# Fitting a minibinder to the glycine cleavage system H protein

The surface covered by this binder centred on an exposed strand of the glycine cleavage system H protein from Chloropicon. Aromatic side chains lay along and beside that strand, with basic residues, an acidic loop and a helix nearby. The binder was a 64-residue miniprotein that faced this surface with its own strands and a helix.

Target sequence: MRSKVFTRAQEVLRRVGTRGGEERRVVFTMGVTERGLEDIGEVKAVTFPGKGAEREKGEVVAEVHWEGVVDSSADEMYHSLFRYEGNGLRKLRAPFACTVLELNSKLAANPNGPEILDAEREEGGGWIVQLEARERDLEGALKEGDVLSEEAYEEAKEAEDQLGRQGDAGRLQY

Starting binder sequence: MPELVPVRIPFDIRDPQGDPVQLTVVFEVPAGADPDEVLAAADEALREFERYLRRYLRRRFRRR

All structures and binding effects described here were predicted by computation, and none was measured. A script chose the mutations, and each mutant was built from the running best and compared with it. Mutations always refer to the binder.

## The paired strand and the helix

The first mutant combined V21M with R59H, and predicted binding was weaker than for the starting design. Binder V21, on the strand paired with the target, had rested against target W66, while R59 on the helix had formed salt bridges with target E38, D39 and E160. A mostly neutral histidine would be a poor substitute among those acids, but the mutant could not be placed reliably, and either mutation may have been responsible.

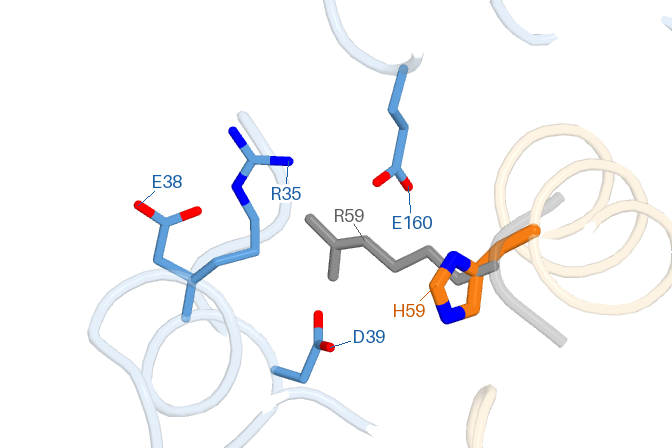
R59H near target R35, E38, D39 and E160, with the old side chain in gray, the new one in orange and target residues in blue. Throughout, dashed lines are the polar contacts of just the one model drawn; the text counts only contacts that most of the models share.

E48D left predicted binding about the same. On the binder helix, glutamate had touched target F82 and made a backbone hydrogen bond to Y84. The shorter aspartate kept both, adding contact with target Y78 and another hydrogen bond to Y84. These additions brought no clear benefit, so the starting design remained the running best.

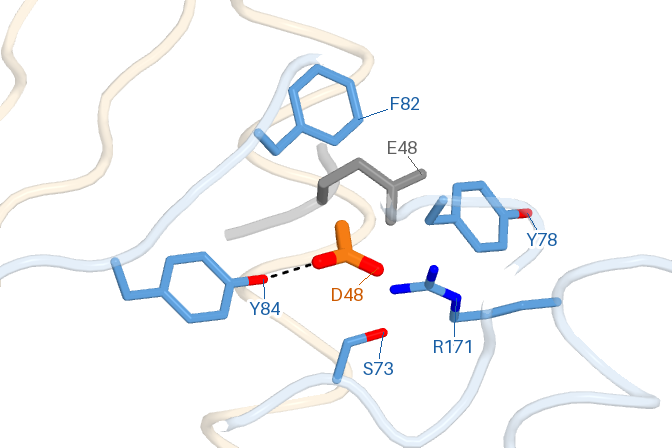
E48D with target S73, Y78, F82, Y84 and R171.

## The helix and the C-terminal tail

With R63E, the modelled interface deteriorated. The original arginine, in the binder's tail, had only grazed target R8. An acid might have seemed a natural partner for that basic residue, but the mutant had no dependable pose to show such a pairing.

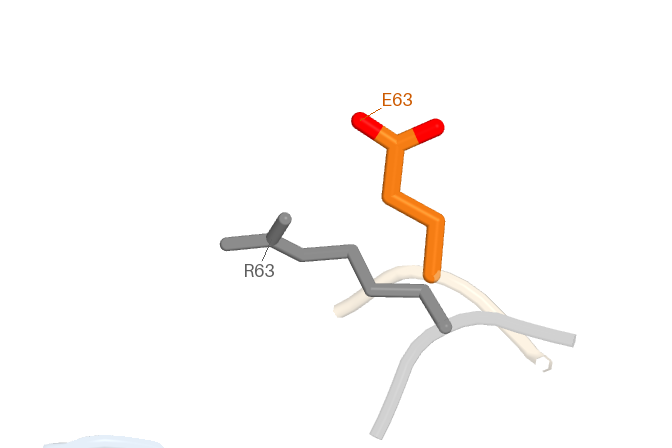
R63E, with no target residue close enough to be drawn.

Pairing E48K with R62K weakened predicted binding. Binder E48 had lain against target F82, and R62 in the tail had formed a salt bridge with target E160. One mutation reversed a charge, while the other kept the charge but shortened its reach. The resulting pose was uncertain, and their effects could not be separated.

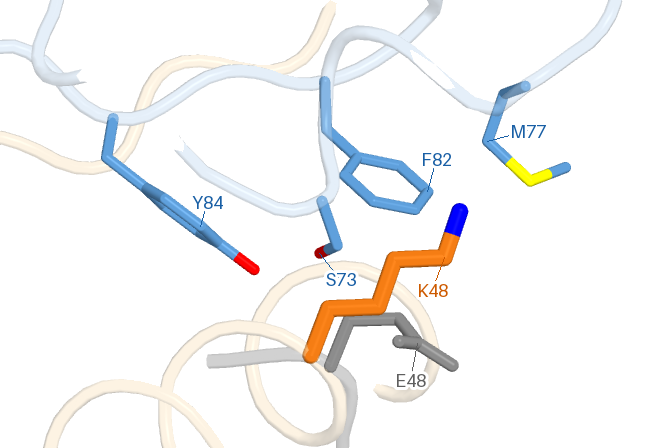
E48K laid onto the earlier design's pose, with target S73, M77, F82 and Y84.

R63Q also gave weaker predicted binding. Glutamine removed the positive charge beside target R8 while staying polar, and again no reliable placement emerged. Taken with R63E, this suggested that relieving repulsion between the arginines was not enough to help.

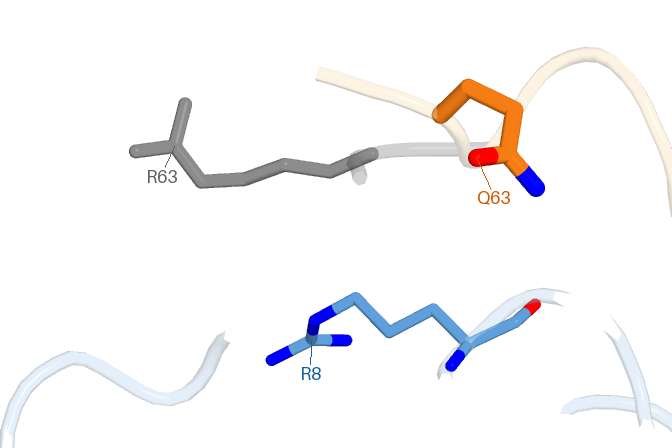
R63Q laid onto the earlier design's pose, beside target R8.

## Along the strand edge

D19W made predicted binding much weaker. Binder D19, at the start of the paired strand, had leaned on target K91 and formed a salt bridge with R93. Tryptophan put a bulky, uncharged ring at this basic patch, a plausible mismatch, although its contacts could not be modelled with confidence.

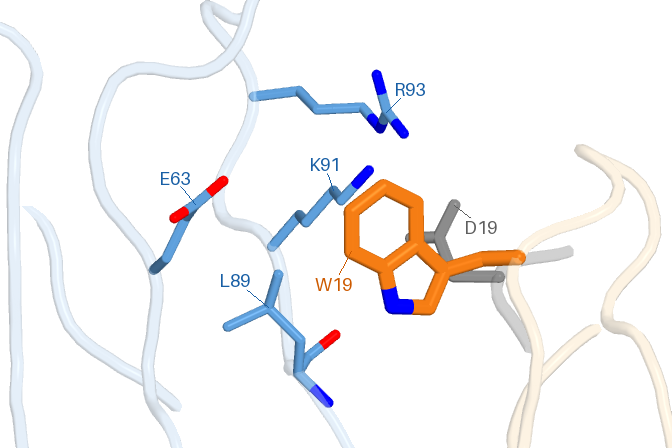
D19W laid onto the earlier design's pose, with target E63, L89, K91 and R93.

Under D19Q, the modelled interface deteriorated too, though less severely. Glutamine could offer hydrogen bonds but no negative charge for target R93, and its pose was unresolved. The two substitutions hinted that losing the charge was costly and that added bulk made matters worse.

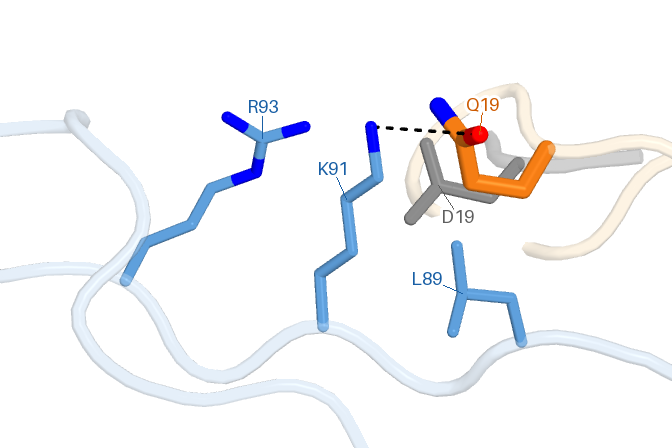
D19Q beside target L89, K91 and R93.

T24G and A45Y together weakened predicted binding. The backbone of binder T24 had hydrogen-bonded to that of target E85, while A45 on the helix had scarcely reached target F82. Glycine may have loosened the strand, or tyrosine may have crowded the helix, but there was no trustworthy structure to distinguish these possibilities.

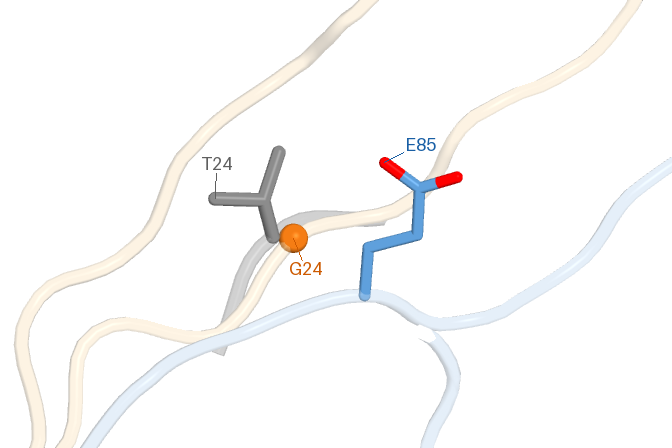
T24G opposite target E85.

## Where the binder met the target's termini

For R51I, predicted binding was weaker. Binder R51 on the helix had lain against target R171, so isoleucine removed an apparent charge conflict. Yet the mutant had no convincing pose, and the contacts did not explain the loss. The starting design was still the running best.

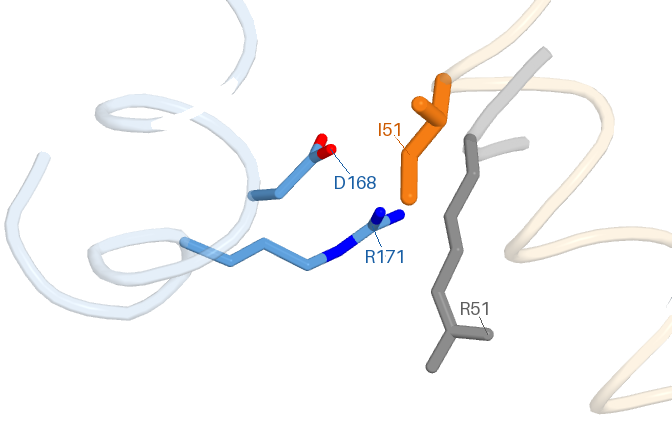
R51I near target D168 and R171.

R63L made predicted binding much stronger and became the running best. Where arginine had only brushed target R8, leucine nestled against R8 and against Y153 and A156 on the target helix, and its backbone hydrogen-bonded to R8. Elsewhere, binder Q17 and D19 gained hydrogen bonds to target R93 and K91, respectively.

Since glutamate and glutamine had both done worse than arginine, the likely advantage was leucine's hydrophobic side chain. By settling onto an aromatic ring and a small nonpolar residue, it may have held the tail where its backbone could bond to the target.

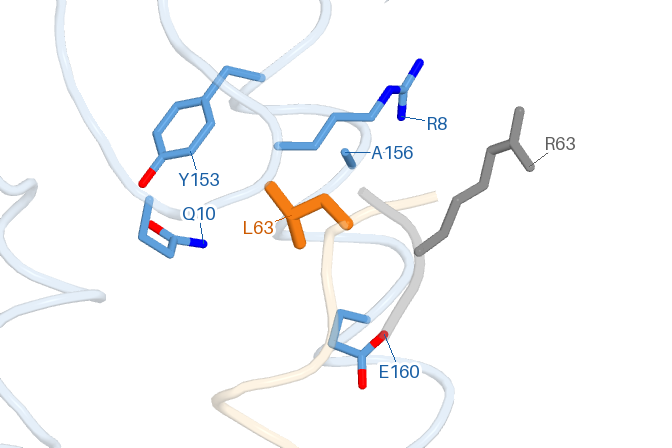
R63L with the old binder laid onto the new pose, among target R8, Q10, Y153, A156 and E160.

## The loop between the strands and the aromatic face

When Q17R and F49L were added, the modelled interface deteriorated sharply. In the binder loop, residue 17 lost its backbone hydrogen bond to target R93 and brought a positive charge against target R90. On the helix, L49 still touched target Y84 but lacked the backbone hydrogen bond that F49 had made. The pose shifted, and binder L63 lost its backbone pairing with target R8. Repulsion and the missing ring were both plausible causes.

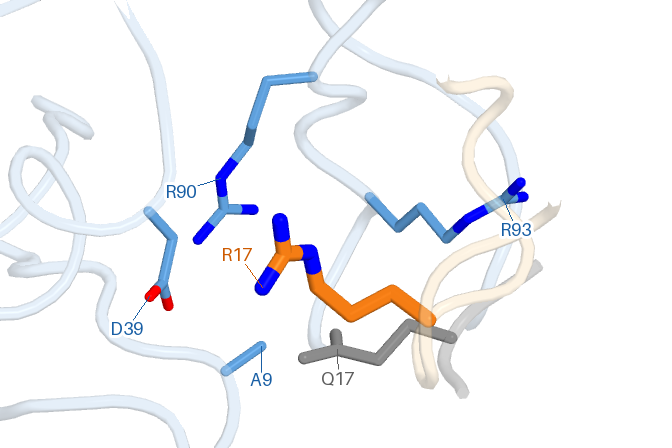
Q17R with target A9, D39, R90 and R93.

Y56F strengthened predicted binding and joined R63L in the running best. Tyrosine on the binder helix had rested against target D39; phenylalanine kept that contact and also reached target V70. Binder A45 gained a backbone hydrogen bond to target Y84 as well. Removing the hydroxyl probably let the ring sit more comfortably toward the nonpolar part of the surface.

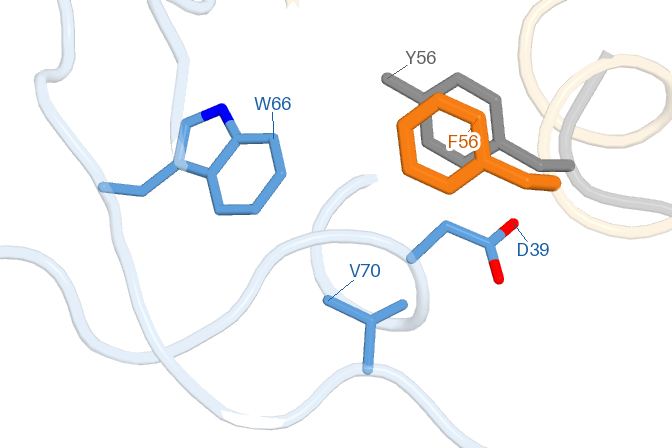
Y56F beside target D39, W66 and V70.

The combination of Q17Y and F56A left predicted binding much weaker. Binder Y17 exchanged the backbone hydrogen bond to target R93 for contacts with A9, Q10, D39 and R90, including a hydrogen bond to D39. Meanwhile, A56 made no lasting contact where the ring had met target D39 and V70. The lost helix packing may have outweighed the new loop contacts, though neither mutation was tested alone.

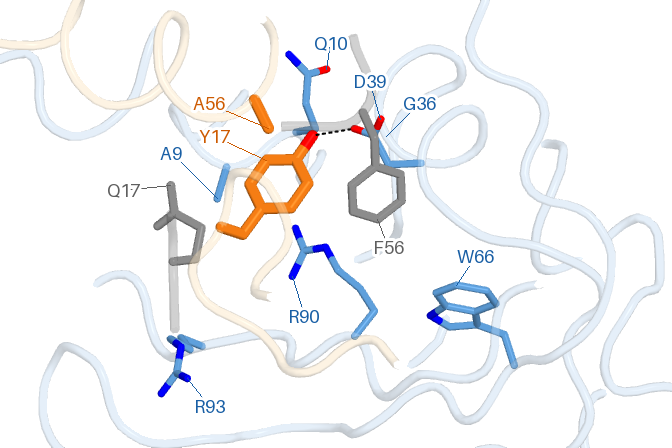
Q17Y and F56A with target A9, Q10, D39, W66, R90 and R93.

With L23W and Y52F, the modelled interface improved, and both were carried into the running best. Leucine on the binder strand had only skimmed target E85 and G86, whereas tryptophan spread across W66, V70, Y84, E85 and G86. On the helix, residue 52 kept target Y84 and traded D71 for V70.

Because target G86 had no side chain, it plausibly left room for a broad ring to lie among the neighbouring hydrophobic residues. Both mutations increased nonpolar contact around target V70, so the gain could not be assigned to either one.

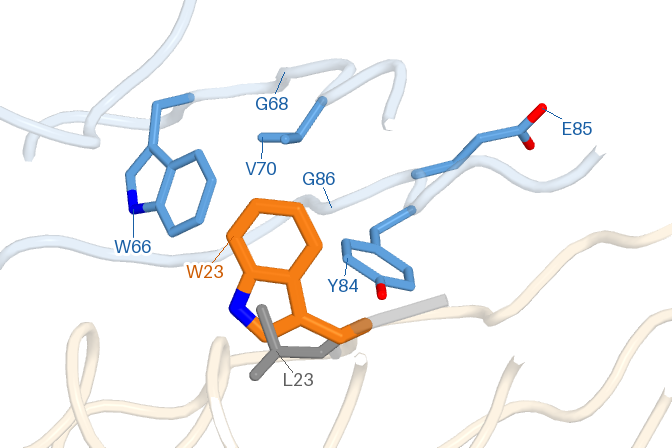
L23W among target W66, G68, V70, Y84, E85 and G86.

## Polar strand positions and the helix's C-terminal turns

D19N with Q22S produced essentially unchanged predicted binding and was not kept. Binder N19 retained a hydrogen bond to the backbone of target K91 but lost the R93 salt bridge. S22 preserved backbone pairing with target N87 while giving up glutamine's additional hydrogen bond. The charge at position 19 thus appeared dispensable in this combination, perhaps because asparagine, unlike glutamine or tryptophan, matched aspartate's size.

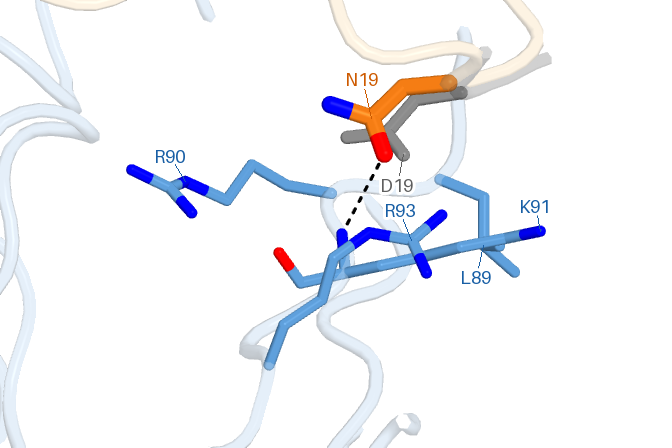
D19N beside target L89, R90, K91 and R93.

E48H and R60H caused a large deterioration of the modelled interface. Binder residue 48 touched target F82 both before and after. R60 had made only glancing contact with target D39 and I40, while H60 lay against G36 and D39 and hydrogen-bonded to the G36 backbone. In the tail, however, binder R62 lost its contact with target R8 and L63 lost its backbone pairing there, which may have mattered more.

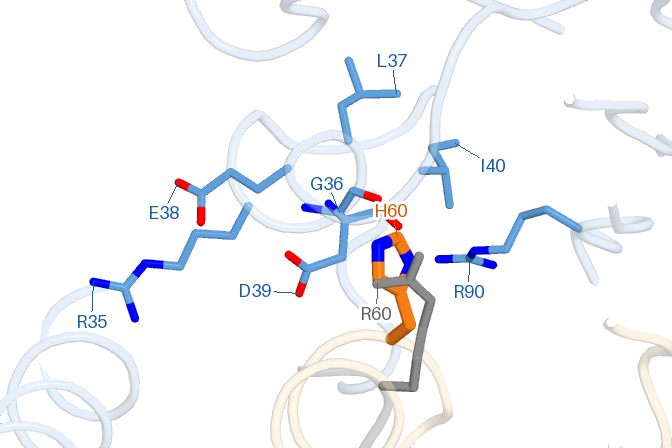
R60H with target R35, G36, L37, E38, D39 and I40.

After F52T and F56W, predicted binding was weaker. Binder T52 still reached target Y84 but no longer V70. Residue 56, which in the running best now rested on target W66, swapped that contact for a hydrogen bond to the backbone of target D39. Together, the mutations appeared to thin the helix's coverage of the hydrophobic patch.

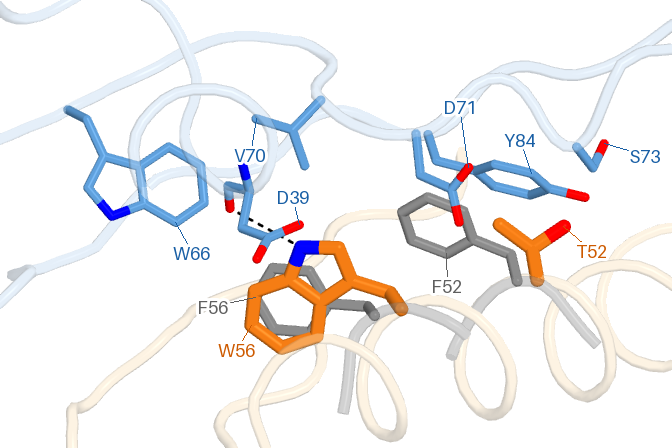
F52T and F56W with target D39, W66, V70 and Y84.

Q22S paired with F61A made no appreciable difference to the modelled interface, and the running best stood. Serine again kept the backbone pairing with target N87 without the extra hydrogen bond. Binder residue 61 hardly met target R8 as either phenylalanine or alanine, suggesting that neither original side chain contributed much.

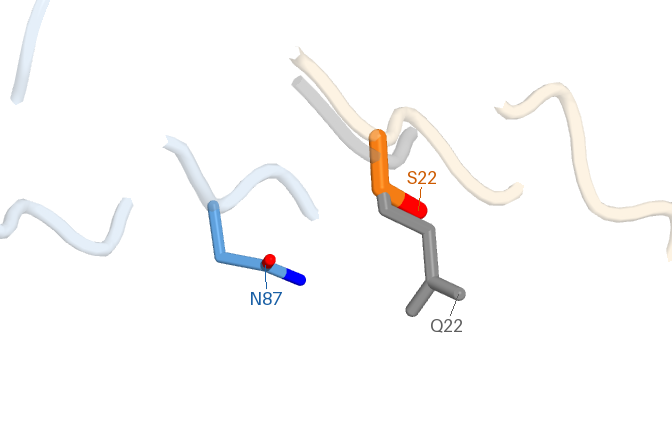
Q22S opposite target N87.

R60H alone made predicted binding much weaker. Arginine had been at the fringe of target D39 and I40, and histidine only grazed D39, so the local contacts explained little. Farther along, binder L63 lost packing and a backbone hydrogen bond to target R8. This mutation was therefore damaging without E48H, possibly because arginine helped the end of the helix position the tail.

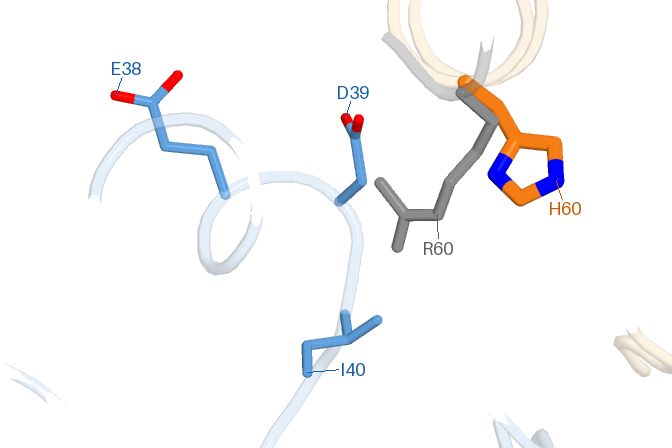
R60H near target E38, D39 and I40.

## The whole interface

The overall best design carried L23W, Y52F, Y56F and R63L. Its predicted binding was much stronger than that of the starting design, and its interface was modelled with confidence.

Final binder sequence: MPELVPVRIPFDIRDPQGDPVQWTVVFEVPAGADPDEVLAAADEALREFERFLRRFLRRRFRLR

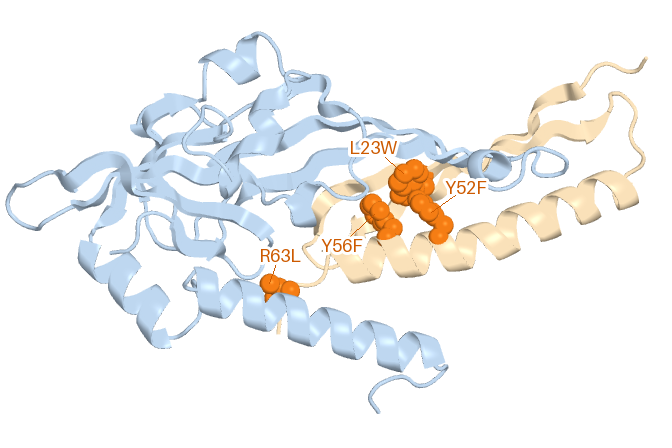
The whole final complex, with the target in pale blue, the binder in pale orange and side chains that differ from the start as orange spheres.

The predictions favored a binder strand, residues 20 to 28, paired through its backbone with the target between L81 and L89. Beside it, they favored aromatic cover for target W66, V70 and Y84, supplied by tryptophan at binder position 23 and phenylalanines at 49, 52 and 56. In the tail, they preferred a hydrophobic leucine at 63 against target R8, Y153 and A156.

Around those anchors, the best models kept a short polar side chain at binder position 19 beside target K91 and R93, an arginine at 59 facing target E38 and D39, and another arginine at 60 despite its scant contact. Binder positions 22 and 61 tolerated smaller residues. The changes to avoid, according to the predictions, were charged or polar residues at 63, longer or bulkier ones at 19, isoleucine at 51, histidine at 60 and, with less certainty because they came in pairs, mutations that removed the rings at 49, 52 or 56.